# Reading a nanobody interface with a HicA toxin

Our target was an addiction module toxin of the HicA family, the toxic half of a bacterial toxin–antitoxin pair. The site on it combined helical surfaces with neighbouring loops.

The target sequence, possibly one domain of the protein: MKLPRDLSGRQAVQGLCRDWGYRVVHQQGSHIILQTEEPKHQRLAVPDHTVLRIGTLSSILRAVSQHKGVDRDALLKTFR

The starting binder, a 123-residue nanobody: DVQLVESGGGLVQPGGSLRLSCAASGRTFILNSMGWFRQAPGKEREFIGAILLRSDVPYYALSEKGRFTISRDNSKNTLYLQMNSLRPEDTAVYYCAASRRPAMRNDSRVDYWGQGTLVTVSS

Predicted starting complex, target first:
């Protein structure tokens, strides 16, 4: 799967909250802090950048995929 | 207020294919996801995959190896599970599931279940 080089932090946050059961709990500096209770408690920090670095996006996708037990391609599609 | 009815189960030989259908009726506009689970004899019910109804994006359990495809027909409120390259270990009761929540992965997030349809893979 090729990762986009033009995805914003807020696009990722929007998809995570809309489709994957996360909520914004606060912002810590340049990072938006998300939390989910499903299937278990998890906190996730997403940089509030206009363009996420590929490594950062990959790390977010991996963390969510492992926690939610779903494929990364589906996650990425919901961020767009 | 939502009913799910599966069909399409049956006996199939190893290597064969089968398409399951799930017809949704009632107040279907309240649903945000629909999906498939299965339960093999003596095992816990396991998530196969689902579709997010707002974005029309299917997603699958990490254990899924690409033999199964989820799709739907919006005009008929019908969810499909296409199963290819079937193996004896795919023998299970297959359940349609629906949720008012955006995503489902386990039983506790399912609001509505179908009755189940049996798939037997045997020579």
């Amino acid at each position: 799967m090729k990762l986009p080089r033009d995805l914003s932090g807020r696009q990722a946050v929007q998809g995570l909250c809309r489709d994957w059961g996360y909520r914004v709990v606060h912002q810590q500096g340049s990072h938006i802090i998300l939390q989910t209770e499903e299937p278990k408690h998890q906190r996730l920090a997403v940089p509030d950048h206009t363009v996420l670095r590929i490594g950062t996006l990959s790390s977010i996708l991996r963390a969510v995929s492992q926690h939610k037990g779903v494929d990364r391609d589906a996650l990425l599609k919901t961020f767009r | 207020d939502v009913q799910l009815v599966e069909s399409g189960g049956g006996l199939v030989q190893p290597g064969g294919s089968l398409r399951l259908s799930c017809a949704a009726s009632g107040r279907t506009f309240i649903l945000n996801s629909m999906g498939w689970f299965r339960q093999a004899p003596g095992k816990e019910r396991e998530f196969i995959g689902a579709i997010l109804l707002r974005s029309d994006v299917p997603y699958y359990a990490l254990s899924e190896k690409g033999r199964f495809t989820i799709s739907r027909d919006n005009s008929k409120n019908t969810l499909y599970l296409q199963m290819n390259s079937l193996r004896p270990e795919d023998t299970a009761v297959y359940y349609c599931a629906a949720s008012r929540r955006p995503a489902m992965r386990n039983d506790s997030r399912v609001d509505y279940w179908g009755q189940g349809t049996l798939v037997t893979v045997s020579s």

Residues were numbered sequentially along each chain, with no antibody scheme. On the target, helices supplied R18, D19, S65, Q66, K68, A74, K77 and T78, while loops supplied W20, E38, P39, G69, V70 and D71. All the structures and binding outcomes here were computed, and none was measured. Each candidate was made from the best design so far, which I'll call the baseline.

## L52G

For the L52G variant, in CDR2, predicted binding deteriorated sharply. The leucine had rested against the target's D19 and W20, and with glycine the binder could not be placed reliably. Glycine removes the side chain and loosens the backbone, and either effect could have been responsible. Leucine stayed.

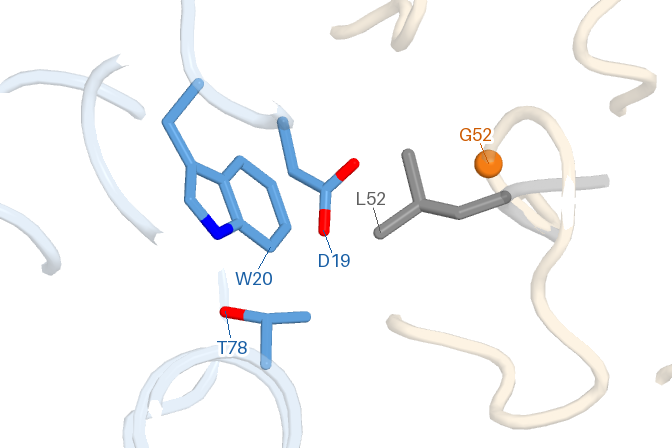
L52G laid onto the earlier design's pose, with the old side chain gray, the new residue orange, and target D19, W20 and T78 blue. The close-ups each come from a single predicted structure, whose polar contacts are dashed; the discussion ignores those that don't recur across predictions.

## V57I

With V57I, also in CDR2, modelled affinity rose far above the baseline. Valine had leaned on a helical patch of the target, A74, K77 and T78, and isoleucine met the same residues. Its extra carbon probably filled that patch better, since even lysine and threonine offer nonpolar surface. The binder's L52 lost touch with target W20, and its R105 with target G69, but this candidate became the baseline.

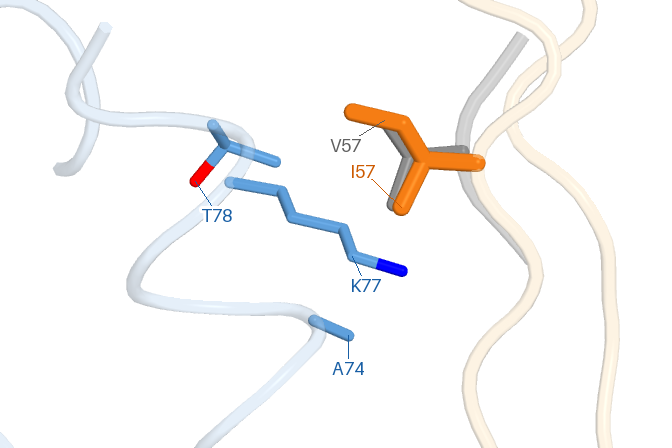
V57I beside target A74, K77 and T78.

## P102V

Carrying P102V in CDR3, the binder was predicted to bind much less readily. Valine lay against target D19 just as proline had, but further along the loop, R105 lost its hydrogen bond to the backbone of target K68. Proline restricts the backbone, so its job may have been to hold CDR3 in shape. The baseline stood.

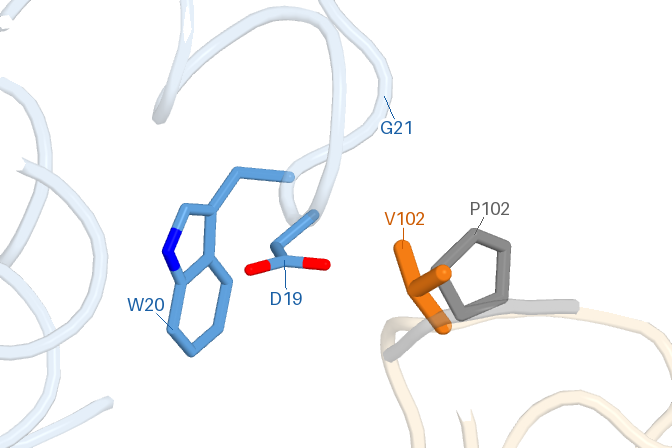
P102V near target D19, W20 and G21, with the old binder laid onto the new pose.

## N32K and A103G

For the variant pairing N32K in CDR1 with A103G in CDR3, predicted binding improved. Position 32 had no lasting contact with the target before or after. Alanine 103 had sat against target W20, whereas glycine only grazed D19 and W20. These contacts did not explain the gain, and neither mutation could be credited alone. Both were carried forward.

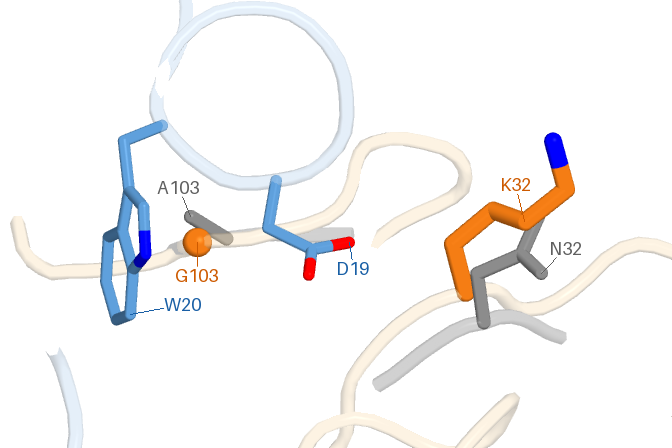
A103G and N32K, with target D19 and W20.

## Y59V

With Y59V, in CDR2, computed affinity fell far below the baseline. The tyrosine had lain against target W20 and V70, an aromatic and an aliphatic partner well suited to its ring. Valine left the binder without a dependable pose, perhaps because it was too short to span the pair. The mutation was dropped.

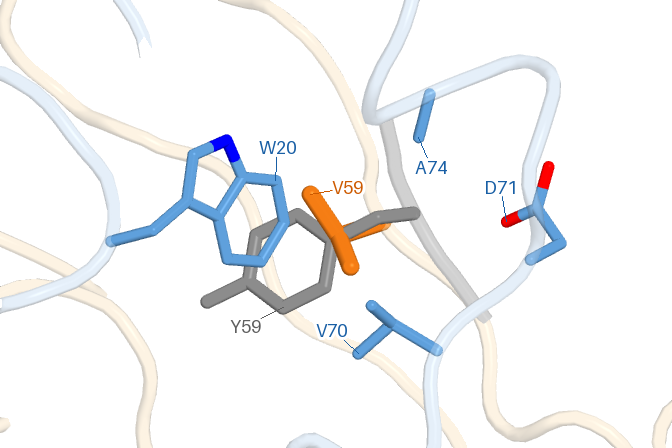
Y59V among target W20, V70, D71 and A74.

## S55R and R101S

Given S55R in CDR2 and R101S in CDR3, the binder was expected to bind far less readily. Serine 55 had made no stable contact, and arginine there put a positive charge near the target's own R18. Meanwhile, R101 had formed a salt bridge with target E38, which serine did not replace with any lasting contact.

Elsewhere, binder L52 regained target W20, and binder R109 came near another positive residue, target K68. Repulsion and the missing bridge were both plausible causes, which this candidate could not separate. Neither mutation was kept.

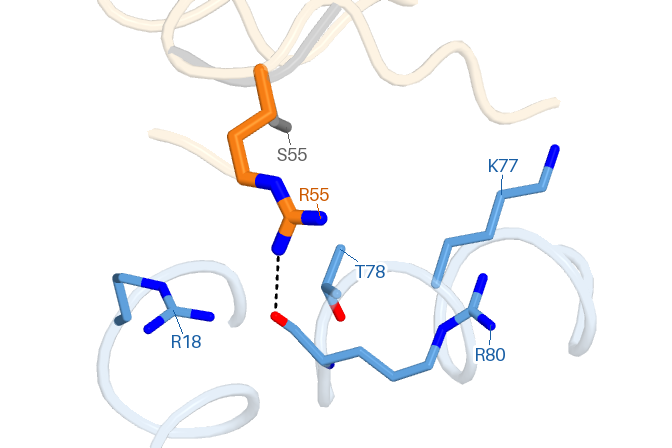
S55R with target R18, K77, T78 and R80.

## Y59F and R109W

For the variant combining Y59F in CDR2 with R109W in CDR3, modelled binding deteriorated greatly. Phenylalanine kept the contacts with target W20 and V70, though it lacked tyrosine's hydroxyl. Tryptophan still touched target E38 but could not form arginine's salt bridge. The binder's framework residue L62 also lost a backbone hydrogen bond to target G69. Either mutation, or both, might have carried the cost, and the baseline remained.

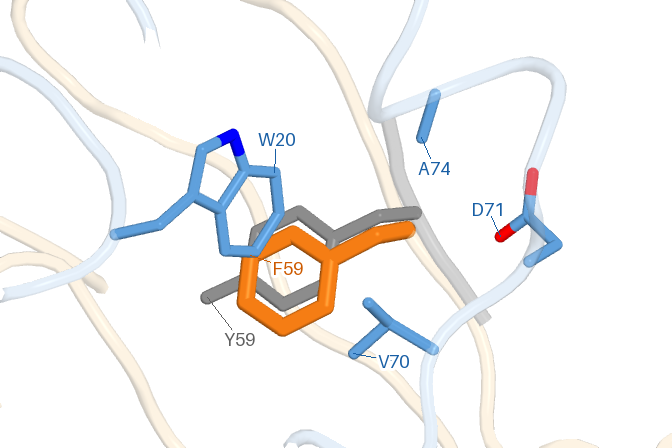
Y59F among target W20, V70, D71 and A74.

## R109Q

With R109Q alone, predicted affinity improved over the baseline. Arginine had pressed against target E38 and paired with its charge, while glutamine merely brushed it. Two hydrogen bonds to the target backbone also disappeared, from binder L62 to G69 and from binder R105 to K68.

Those losses hardly explained a gain. They did suggest that the salt bridge was dispensable, and that the previous candidate had suffered from something else, perhaps tryptophan's bulk or the missing hydroxyl. R109Q joined the baseline.

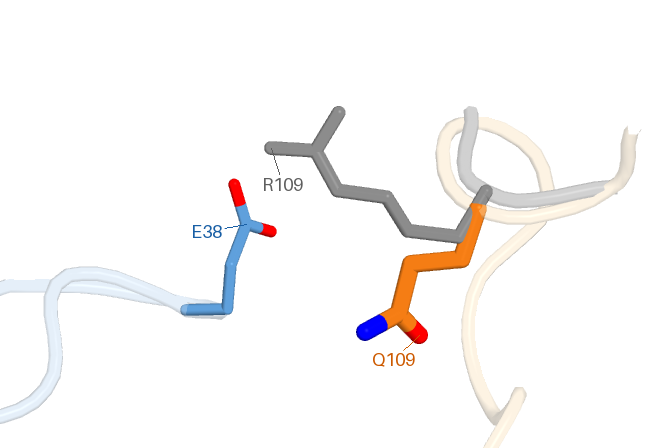
R109Q beside target E38.

## I57P

Once I57P was placed in CDR2, the binder was predicted to engage the target much less readily. Isoleucine had covered target A74, K77 and T78, but proline scarcely reached T78. The binder's Y60, in the framework, lost its backbone hydrogen bond with target D71. Binder R105 moved its hydrogen bond from target G69 to K68 and let go of V70. Proline probably both uncovered the helical patch and distorted the nearby binder backbone. Isoleucine stayed.

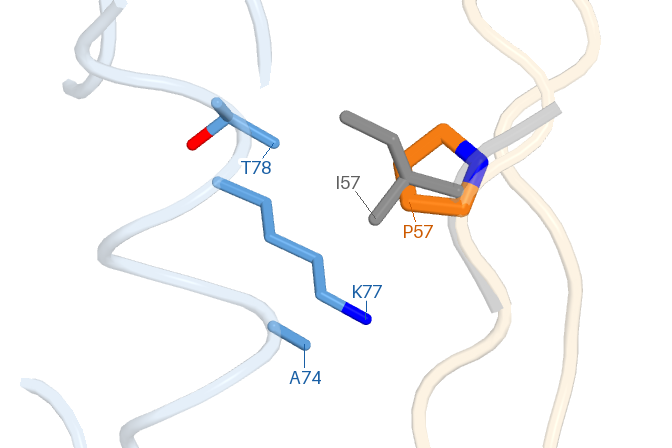
I57P beside target A74, K77 and T78.

## L52P

For the L52P variant, computed binding deteriorated severely. In this baseline the CDR2 leucine touched target D19, and replacing it left no trustworthy pose. Notice that flexible glycine and rigid proline had now fared alike. That suggested a need for leucine's bulk, or for a backbone shape that neither replacement favored. Leucine was retained.

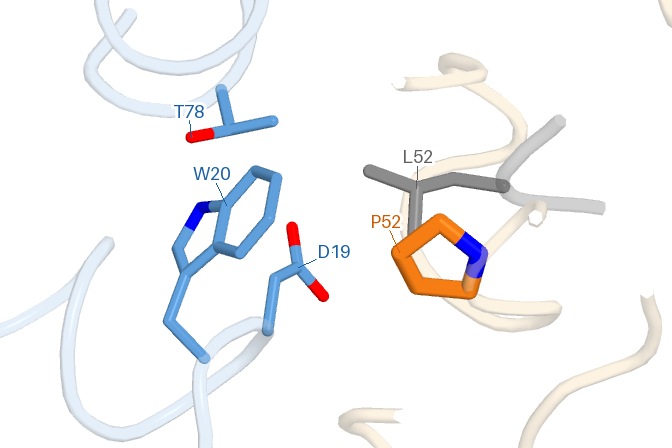
L52P near target D19, W20 and T78.

## R105Y

With R105Y, in CDR3, modelled affinity diminished relative to the baseline. Arginine had lain along target G69 and V70, hydrogen bonding to the backbone of G69. Tyrosine instead met target P39 and K68 and bonded to the backbone of E38. The binder also gained hydrogen bonds from L62 to target G69 and from Q109 to target E38. Apparently these new contacts did not make up for arginine's fit or charge, and the mutation was set aside.

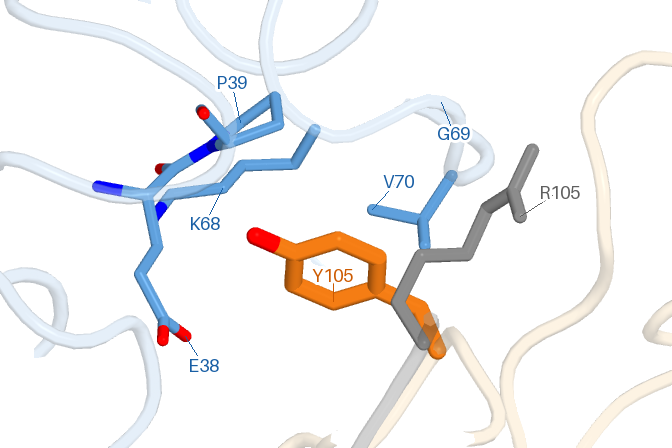
R105Y with target E38, P39, K68, G69 and V70.

## P58W

Bearing P58W in CDR2, the binder was expected to bind less readily. Proline had only skimmed target A74, and the much larger tryptophan did no more, although binder L62 recovered its backbone bond to target G69. The contacts left the decline unexplained. Possibly proline helped to position its neighbours, I57 and Y59. The baseline was unchanged.

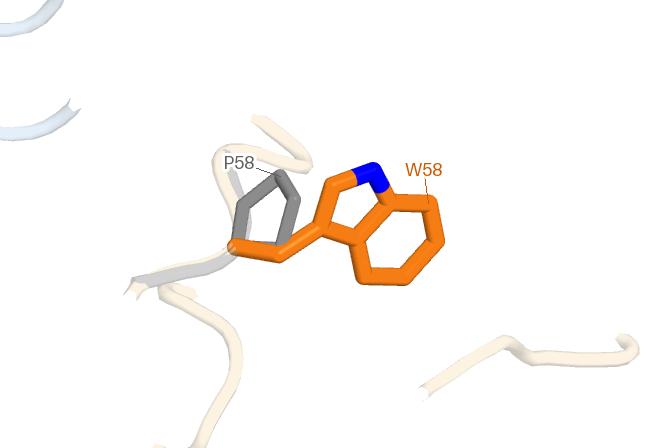
P58W, with no target residue close enough to be drawn.

## G103Y

For the G103Y variant, in CDR3, predicted binding persisted essentially unchanged. Glycine had made only glancing contact with target D19 and W20. Tyrosine reached W20, E38 and K68, and hydrogen bonded to the backbone of K68. At the same time, binder R105 stopped resting on target G69 and V70, so gains at one position may have been offset at another. The baseline kept glycine.

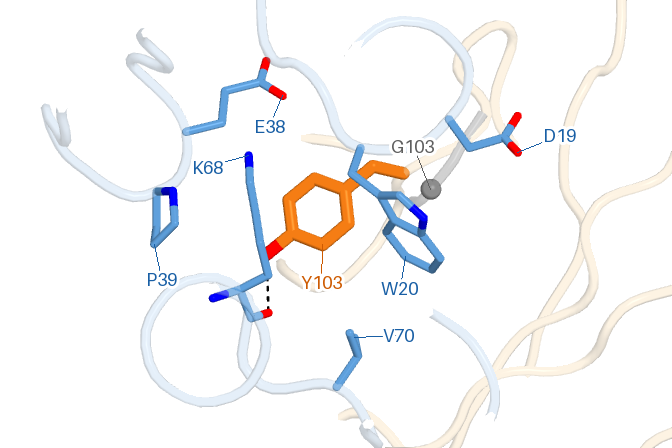
G103Y with target D19, W20, E38, P39, K68 and V70.

## Y59D

With Y59D, computed affinity dropped far below the baseline. The CDR2 ring that had covered target W20 and V70 gave way to a short, negatively charged side chain, and no reliable pose emerged. Aspartate is costly to bury and was probably a poor partner for that nonpolar surface. It was not kept.

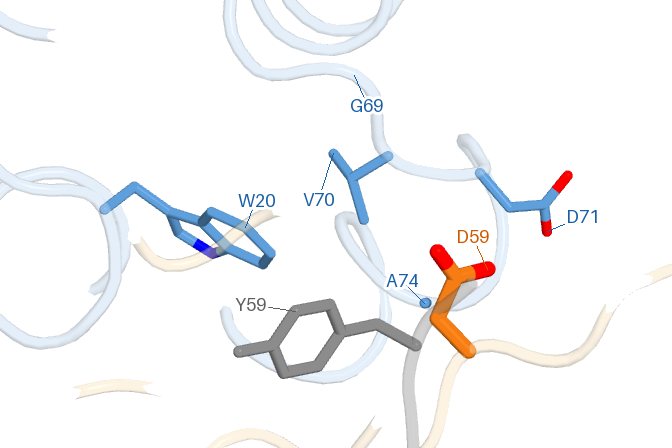
Y59D among target W20, G69, V70, D71 and A74.

## Y59L

Carrying Y59L, the binder was predicted to bind far less readily. Leucine is nonpolar and longer than valine, yet exchanging the tyrosine on target W20 and V70 for it again left the binder's placement uncertain. Taken with valine and aspartate, this suggested that hydrophobicity was not enough and that the broad, flat side chain mattered. Tyrosine stayed.

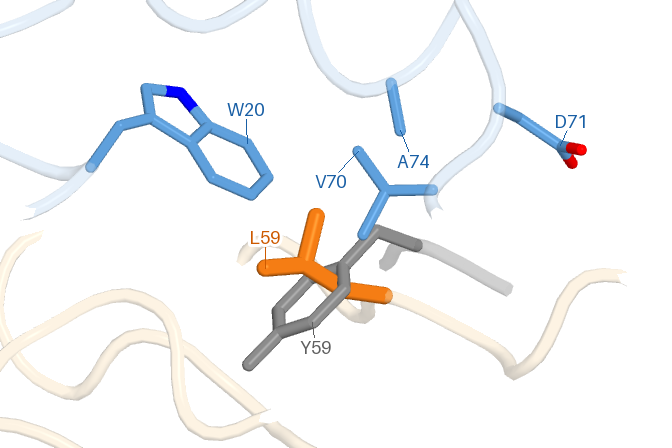
Y59L among target W20, V70, D71 and A74.

## P102V on the later baseline

For P102V, now alongside N32K, A103G and R109Q, modelled binding again deteriorated sharply. As before, valine preserved the contact with target D19. This time binder R105 left target G69 for K68, gaining contact and a backbone hydrogen bond there but approaching a like charge. The earlier P102V candidate had lost that very bond, so its loss could not explain both results. An altered CDR3 shape remained the more consistent inference, and proline was retained.

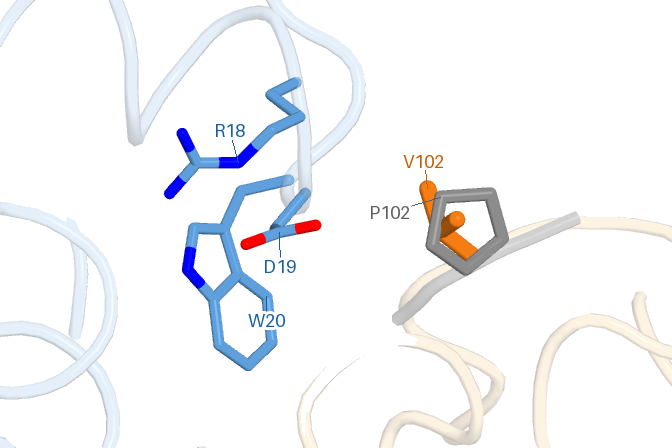
P102V near target R18, D19 and W20.

## N32K, V57I, A103G and R109Q together

The best design overall carried these four mutations. Its predicted binding was far better than that of the start, and its interface was modelled with confidence.

Its sequence: DVQLVESGGGLVQPGGSLRLSCAASGRTFILKSMGWFRQAPGKEREFIGAILLRSDIPYYALSEKGRFTISRDNSKNTLYLQMNSLRPEDTAVYYCAASRRPGMRNDSQVDYWGQGTLVTVSS

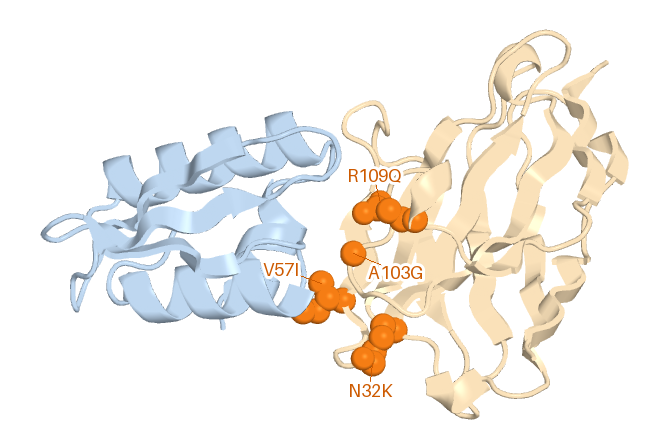
The whole final complex, with the target pale blue, the binder pale orange, and the side chains that differ from the start as orange spheres.

So what did this target want from a binder? In CDR2, the predictions favored leucine at 52 against target D19, isoleucine at 57 on target A74, K77 and T78, and tyrosine at 59 across target W20 and V70. In CDR3, they favored proline at 102 beside target D19 and arginine at 105 along target G69 and V70. Position 103 accepted either glycine or tyrosine, and 109 did better with neutral glutamine than with arginine and its salt bridge.

Three binder residues completed the interface but were never varied. R54 formed a salt bridge with target D19 while lying against the like-charged R18, Y60 hydrogen bonded through its backbone to target D71, and L62 rested on target G69 and V70.

The predictions disfavored glycine or proline at 52, proline at 57, the nonaromatic replacements at 59, and exchanging the prolines at 58 and 102 for tryptophan and valine respectively. More tentatively, they argued against adding positive charge near target R18. Above all, they favored well-fitted nonpolar side chains in CDR2 and, by inference, preserved loop shapes over simply adding contacts.